# Designing a nanobody against a Blastopirellula carboxypeptidase regulatory-like domain

A phenylalanine on one of the target's strands anchors this site, flanked by nonpolar side chains and charged loops. The target is a carboxypeptidase regulatory-like domain-containing protein from Blastopirellula, possibly a single domain of it. All structures and outcomes here are computed predictions, and real binding may differ.

Target sequence: MKTRKAVGLGLVALLIGTLGCTAERRLPDRIDVTGKVTLGGEPLPAGSISFSSEKDIADGMVASADIKDGQYAAKVPLGEKKVVIHSIIQTSDPAHEFMDLIPVQYNKKSTLTADVSVGNSEFDFHLTK

Starting nanobody: QVQLVETGGGLVQAGGSLRLSCVASGGTFSFDSMGWFRQAPGKERDFVAGILFIVNGTYYQDSVKGRFTISRDNAKNTVYLQMNSLKPEDTAVYYCKASSGVNVGDDGYETVWGRGTLVTVSS

Backbone model:
Amino acid sequence: MKTRKAVGLGLVALLIGTLGCTAERRLPDRIDVTGKVTLGGEPLPAGSISFSSEKDIADGMVASADIKDGQYAAKVPLGEKKVVIHSIIQTSDPAHEFMDLIPVQYNKKSTLTADVSVGNSEFDFHLTK
Amino acid sequence: QVQLVETGGGLVQAGGSLRLSCVASGGTFSFDSMGWFRQAPGKERDFVAGILFIVNGTYYQDSVKGRFTISRDNAKNTVYLQMNSLKPEDTAVYYCKASSGVNVGDDGYETVWGRGTLVTVSS
Repeated sequence: MKTRKAVGLGLVALLIGTLGCTAERRLPDRIDVTGKVTLGGEPLPAGSISFSSEKDIADGMVASADIKDGQYAAKVPLGEKKVVIHSIIQTSDPAHEFMDLIPVQYNKKSTLTADVSVGNSEFDFHLTK
Repeated sequence: QVQLVETGGGLVQAGGSLRLSCVASGGTFSFDSMGWFRQAPGKERDFVAGILFIVNGTYYQDSVKGRFTISRDNAKNTVYLQMNSLKPEDTAVYYCKASSGVNVGDDGYETVWGRGTLVTVSS
């Protein structure tokens, strides 16, 4: 078992200053992220938003939240995220039971991003139709 | 070419239960949603229940809420419809549908229908 699990210098250090103890600086695993979403200049009445990275997907840590009255709140892991937004409605058409009010450039082909950090946790998205 | 095969239909007394299965096979078609529709004699085909994988959402026609449950297997090629507290009004041919994309006209929008399985609920 050699000392391979020497815990690296973490994000948080203990003030006692000993080298034999694994002292780590810790950032929170997730932080509160909030923001507003509009579509065509109007608050999005209902929808969903997700935040992911390749690491988050691999770790099962993708964050998501409902959008209500143009607002959302989610607990999101730190780092650079790809953002995906949907607003799915049911229709009365038997052949086309669902419609997504959000254009594909904000979900399937999304280029939206958020760089989530302790000092940067509010992200607004103003989507065009 | 992707095919959908429904199984689990049959005759059941009112108040009884059935579980329908829809298995997708063939091709490399990646679905964004799967769902169940039904068509009673003399009526149009109506939505019953669906799963939109892109938002992990399940959706139900009002008349089946609380009685029917849609679910998906771990391999993501099979969906189920658990039908409880069946009523004679649930008598119909039940069709499975799978779709890539959501909106007609979007890039990559495609749909596939199964051939259907008959459910008969006797009073």

Numbering is sequential along each chain, not by antibody convention. Initially, the binder's CDR2 covers target His86, Ile88 and Phe98, while CDR3 runs along target Ala95 to Asp100. Each design modifies the template, meaning the best design so far.

## 1. G105D

Binder Gly105, in CDR3, has no consistent target contact. When G105D is introduced, predicted binding improves, and this design becomes the template. The pose shifts, and Asp105 rests against target Pro103 and Val104, hydrogen bonding to the latter's backbone. Binder Val102 leaves target Phe98 but pairs backbones with target Asp100, while binder Asn103 bonds to the backbone of target Ile102. The aspartate probably helps seat CDR3 along this loop.

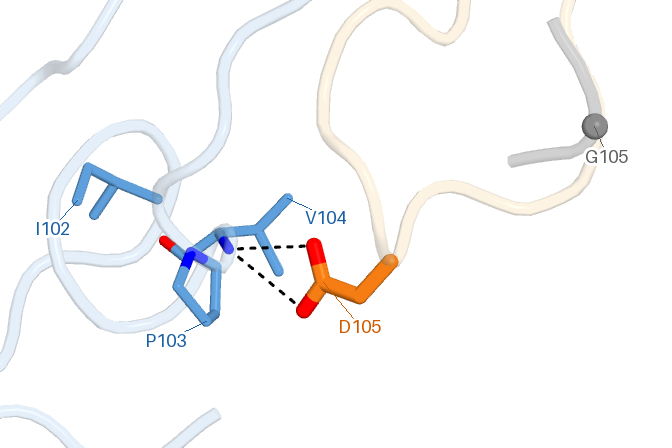
G105D beside target Ile102, Pro103 and Val104, with the old side chain gray, the new one orange and target residues blue. The close-ups each come from a single predicted structure, whose polar contacts are dashed; a bond that most other predictions lack is treated as absent in the text.

## 2. Y109L

Binder Tyr109, in CDR3, lies against target Ala95 and His96 and hydrogen bonds to Glu97. The binding outlook for Y109L is likely negative, so the template stays. The binder adopts another pose, with Leu109 only grazing target Lys109. Leucine lacks the ring and hydroxyl that may hold the earlier orientation.

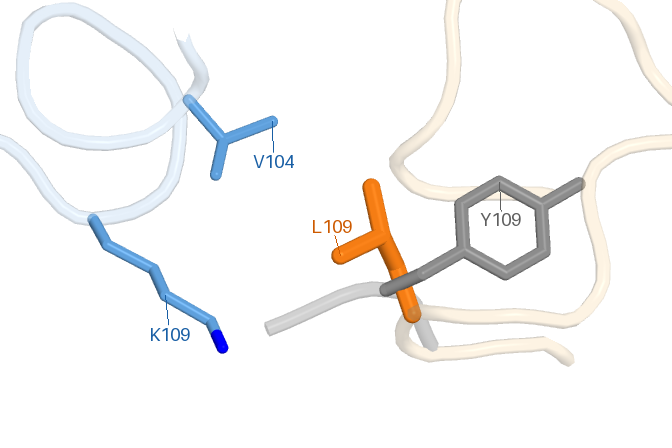
Y109L shown with target Val104 and Lys109.

## 3. D106S

Binder Asp106, in CDR3, forms a salt bridge with target Lys108. The model says D106S strengthens the interface, and it joins the template. Ser106 merely brushes target Val104, so contacts do not explain the gain. Removing a charge from the acidic run of binder Asp105, Asp106 and Asp107 may ease repulsion within the loop.

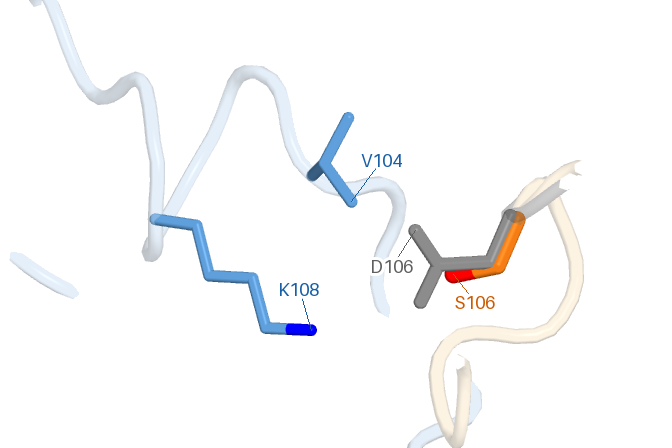
D106S shown with target Val104 and Lys108.

## 4. N103L

Binder Asn103, in CDR3, touches target Asp100 and Val104 and hydrogen bonds to Asn107, Lys108 and the Ile102 backbone. With N103L, predicted binding weakens sharply, and the mutation is dropped. The model finds no reliable pose. Leucine is similar in size but cannot make side-chain hydrogen bonds, suggesting that the amide matters.

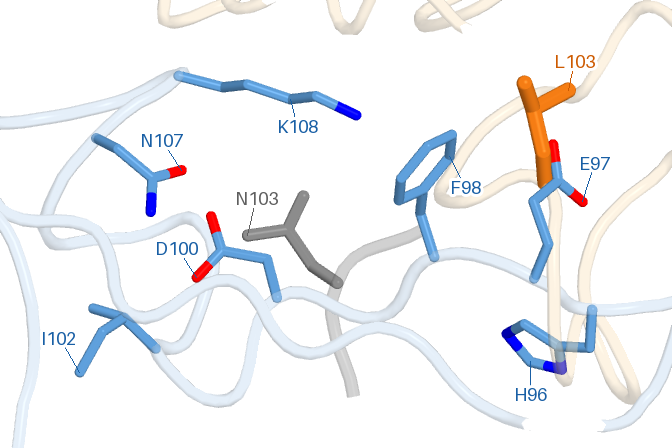
N103L overlaid on the template pose, near target Asp100, Ile102, Asn107 and Lys108.

## 5. L52F/I54L/V104P

In CDR2, binder Leu52 contacts target Ile88 and Phe98, and Ile54 contacts target His86. In CDR3, binder Val104 pairs backbones with target Asp100 and touches Leu101. The binding outlook is likely very negative, and the template is unchanged. No dependable pose emerges. Proline lacks a backbone NH and phenylalanine may crowd the patch, but the mutations' effects cannot be separated.

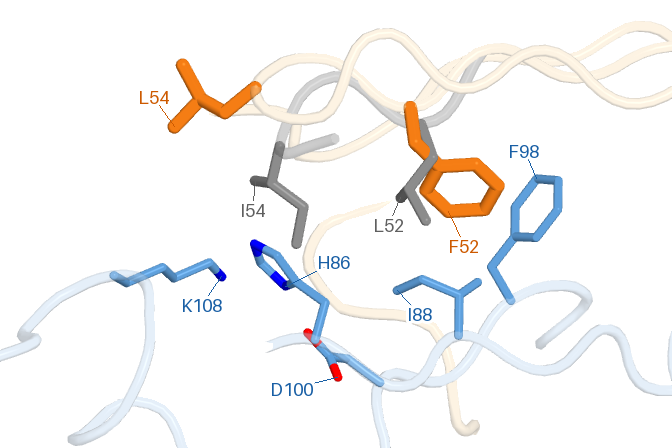
I54L and L52F overlaid on the template pose, near target His86, Ile88 and Phe98.

## 6. S33N

Binder Ser33, in CDR1, sits against target Phe98. The model says S33N greatly weakens the interface, so serine stays. The binder cannot be placed with confidence. A larger polar side chain may fit poorly beside the ring.

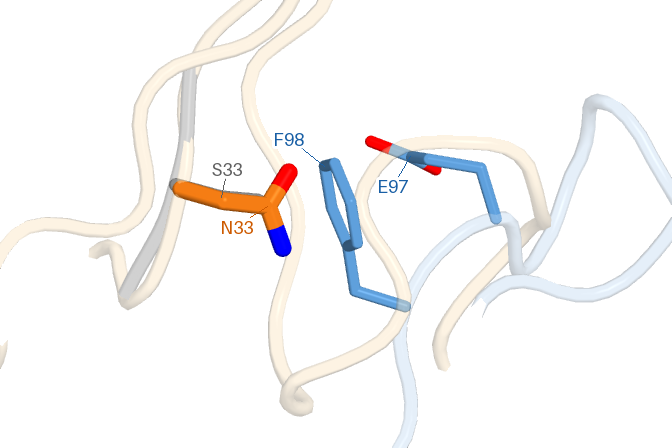
S33N overlaid on the template pose, near target Glu97 and Phe98.

## 7. S33A

This mutation removes the hydroxyl from binder Ser33, the neighbor of target Phe98. With S33A, predicted binding falls steeply, and the template is retained. The pose changes, and Ala33 makes no lasting target contact. Small size is apparently not enough, and the hydroxyl may help shape the binder locally.

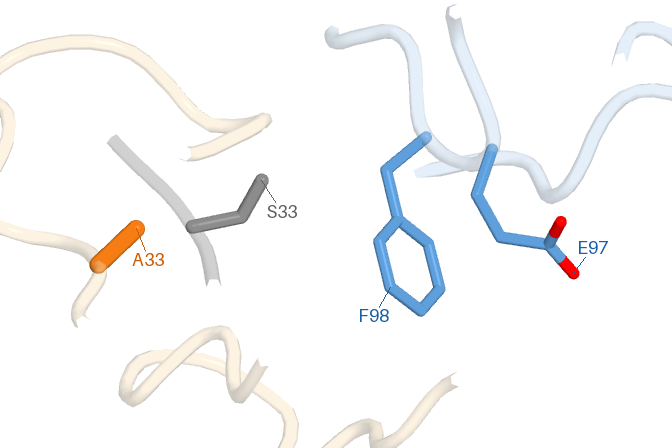
S33A shown with target Glu97 and Phe98.

## 8. L52I/V55P/Y59I

In CDR2, binder Leu52 touches target Ile88 and Phe98, Val55 touches target His86 and Ile88, and Tyr59 touches target Gln90 and Phe98. The binding outlook is likely positive, and all three mutations enter the template. Each new residue keeps its predecessor's partners, and Ile59 adds target Glu97, although binder Lys97 and Tyr109 give up some contact with target Pro94, Ala95 and Glu97. Branched side chains and a stiffening proline may fit this patch more snugly, but no mutation can be credited alone.

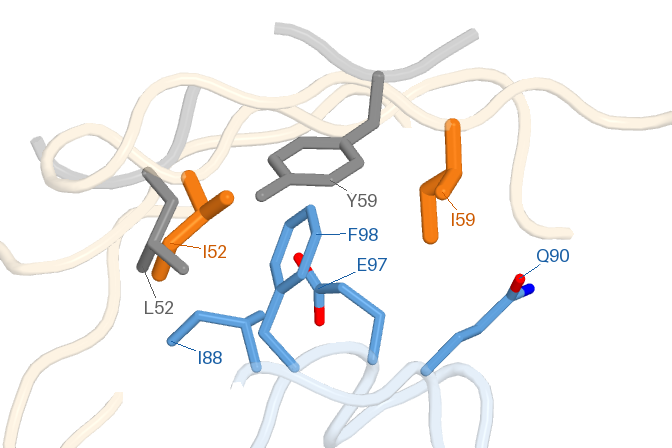
Y59I and L52I shown with target Ile88, Gln90, Glu97 and Phe98.

## 9. D105E

Binder Asp105 rests on target Pro103 and Val104 and bonds to the latter's backbone. The model says D105E severely weakens the interface, so aspartate remains. No convincing pose is found. Since the charge is unchanged, the extra methylene probably misplaces the carboxylate.

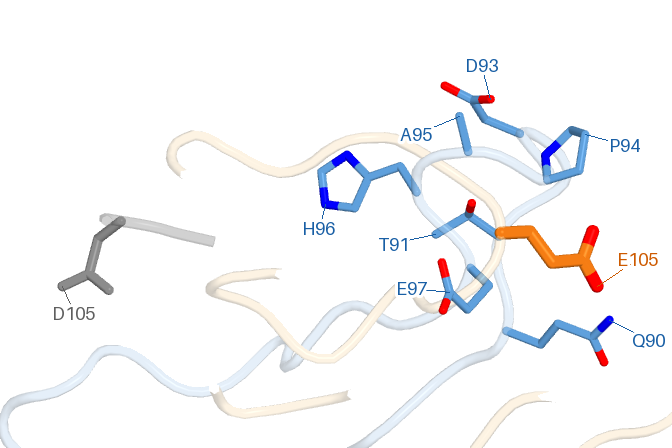
D105E overlaid on the template pose, near target Asp93, Pro94, Ala95 and His96.

## 10. G101F

Binder Gly101, in CDR3, only skims target Lys108. When G101F is introduced, predicted binding is much weaker, and it is not kept. Phe101 reaches target Ile88 and Phe98 and makes a backbone hydrogen bond with Lys108. Other contacts rearrange, with binder Ile59 losing target Gln90 and Glu97. Despite its added contacts, the ring may intrude on CDR2's patch or restrict a loop that needs glycine's flexibility.

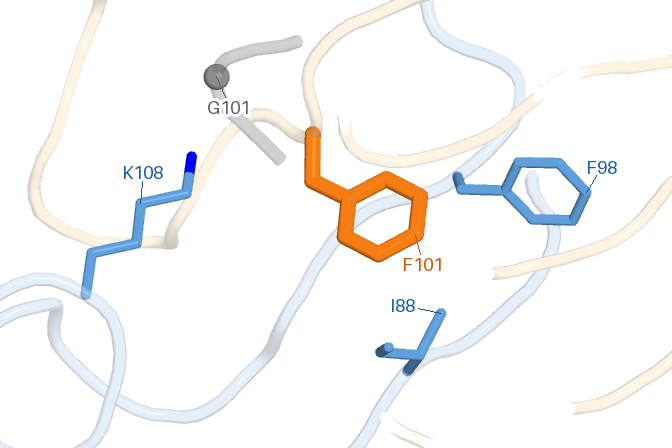
G101F shown with target Ile88, Phe98 and Lys108.

## 11. S33N

Binder Ser33 still touches target Phe98 in the template with the revised CDR2. Here the binding outlook for S33N is likely very negative, and serine is again retained. This time Asn33 contacts target Phe98, while binder Ile59 loses target Glu97. That modest change does little to explain the large drop.

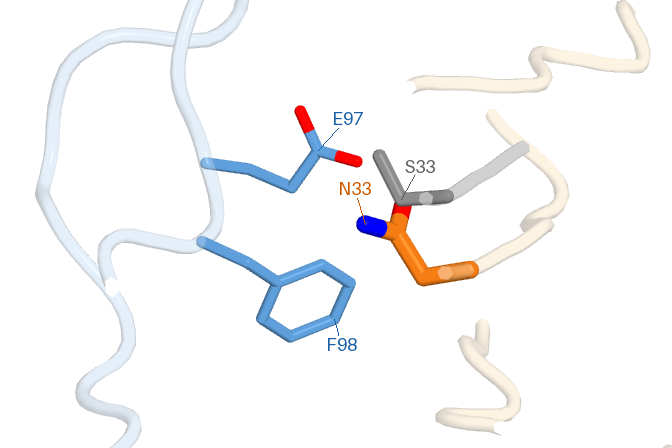
S33N shown with target Glu97 and Phe98.

## 12. M34S/G50I/P55F

Binder Met34 in CDR1 and Gly50 in CDR2 lightly touch target Glu97 and Phe98, respectively, while binder Pro55 contacts target His86 and Ile88. The model says this combination weakens the interface considerably, and it is discarded. Ser34 has no stable target contact, and Phe55 keeps only His86. Binder Ile50 and Phe47 meet target Phe98, while Ser33 and Ile52 lose it. Added bulk may displace the existing packing, and replacing methionine could disturb the nanobody's core.

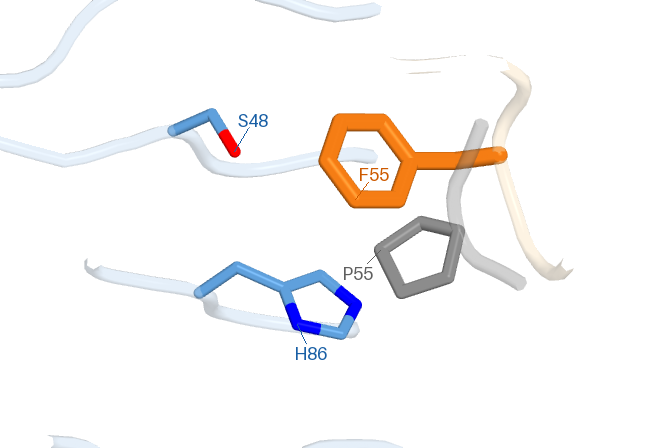
P55F shown with target Ser48 and His86.

## 13. D32Y/I51L/N103D

Binder Asp32, in CDR1, forms a salt bridge with target Lys108, and Ile51, in CDR2, grazes target Phe98. Binder Asn103 bonds to target Ile102, Asn107 and Lys108. With these mutations, predicted binding drops heavily, so the template stands. The model settles on no trustworthy pose. Tyrosine cannot form the salt bridge, and aspartate loses the amide's donor group while bringing negative charge near target Asp100. Any of the mutations could be responsible.

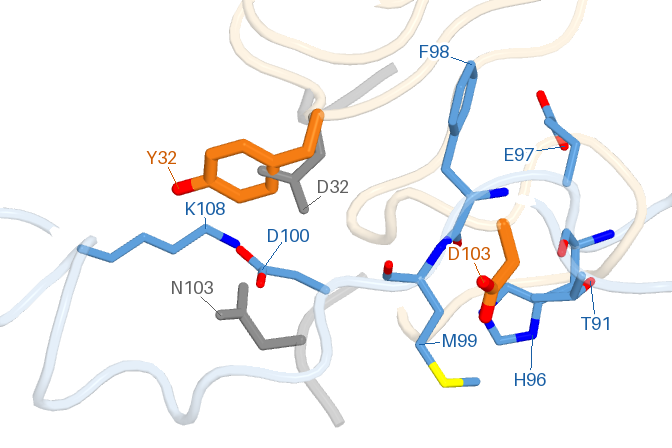
N103D and D32Y overlaid on the template pose, near target Phe98, Asp100 and Lys108.

## 14. S33G/I54P/Y109K

Binder Ser33 touches target Phe98, and Ile54 touches target His86. Binder Tyr109 lies on target His96 and bonds to the Ala95 backbone. The binding outlook is likely very negative, and none is carried forward. In a shifted pose, Gly33 loses contact, Pro54 makes a backbone hydrogen bond with His86, and Lys109 touches Ala95 and His96 without tyrosine's bond. Binder Pro55 leaves target His86 and Ile88. Adjacent prolines may distort CDR2, though earlier substitutions at binder positions 33 and 109 also fare poorly alone.

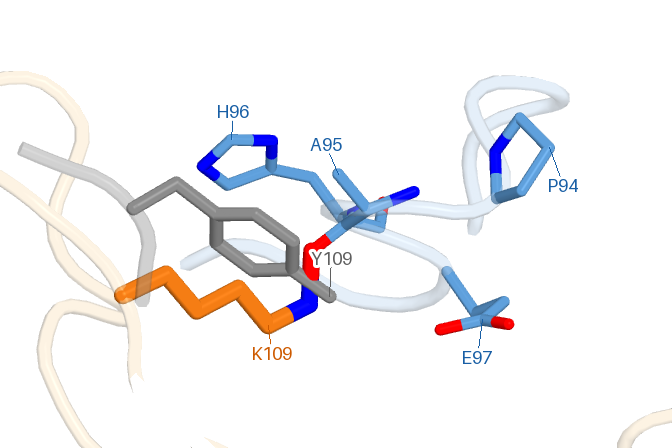
Y109K shown with target Pro94, Ala95, His96 and Glu97.

## 15. K97L

Binder Lys97, at the base of CDR3, forms a salt bridge with target Glu97 and bonds to the Ala95 backbone. The model says K97L greatly weakens the interface, so lysine stays. Leu97 holds no target contact, and binder Ile59 loses target Glu97. The glutamate probably needs a positively charged partner.

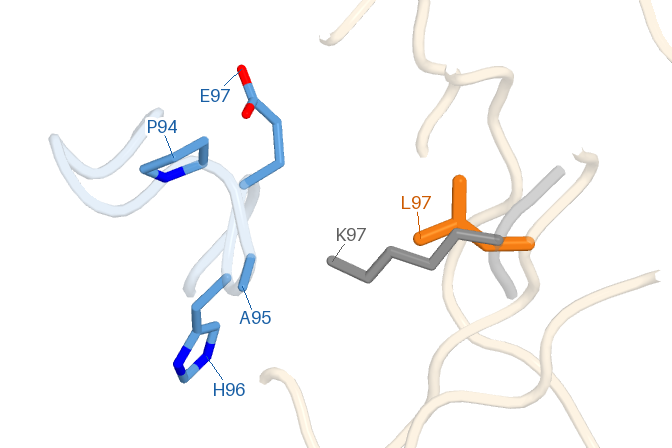
K97L shown with target Pro94, Ala95, His96 and Glu97.

## What the predictions favor

The best overall is design 8, carrying L52I/V55P/Y59I/G105D/D106S. Its predicted binding is far better than the starting nanobody's, with moderate confidence in the modelled interface.

Final sequence: QVQLVETGGGLVQAGGSLRLSCVASGGTFSFDSMGWFRQAPGKERDFVAGIIFIPNGTIYQDSVKGRFTISRDNAKNTVYLQMNSLKPEDTAVYYCKASSGVNVDSDGYETVWGRGTLVTVSS

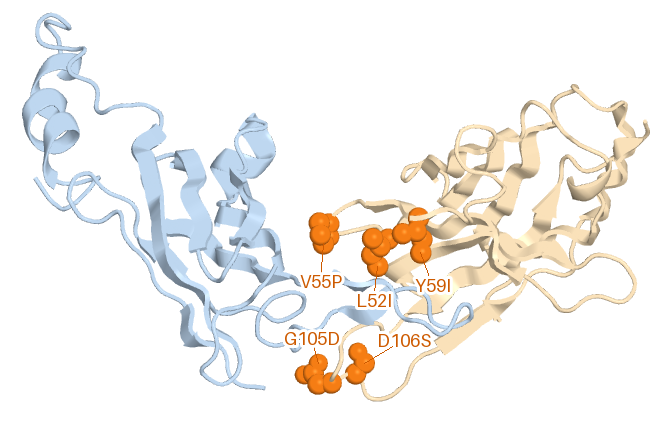
The final complex, with the target pale blue, the binder pale orange and side chains that differ from the start as orange spheres.

Over target His86, Ile88 and Phe98, the predictions favor compact nonpolar side chains, supplied by binder Ile52, Ile54, Pro55 and Ile59, with Ser33 alongside. Along target Asp100 to Lys108, they favor precise hydrogen bonding: backbone pairing from binder Val102 and Val104, an amide at 103 and a short carboxylate at 105. Binder Lys97 and Tyr109 hold target Ala95 to Glu97, and binder Asp32 pairs with target Lys108.

The predictions disfavor extra bulk around target Phe98, replacing binder Ser33, lengthening binder Asp105, and putting leucine in place of binder Lys97, Asn103 or Tyr109. Not every salt bridge is worth keeping, however, as they prefer serine to aspartate at binder position 106.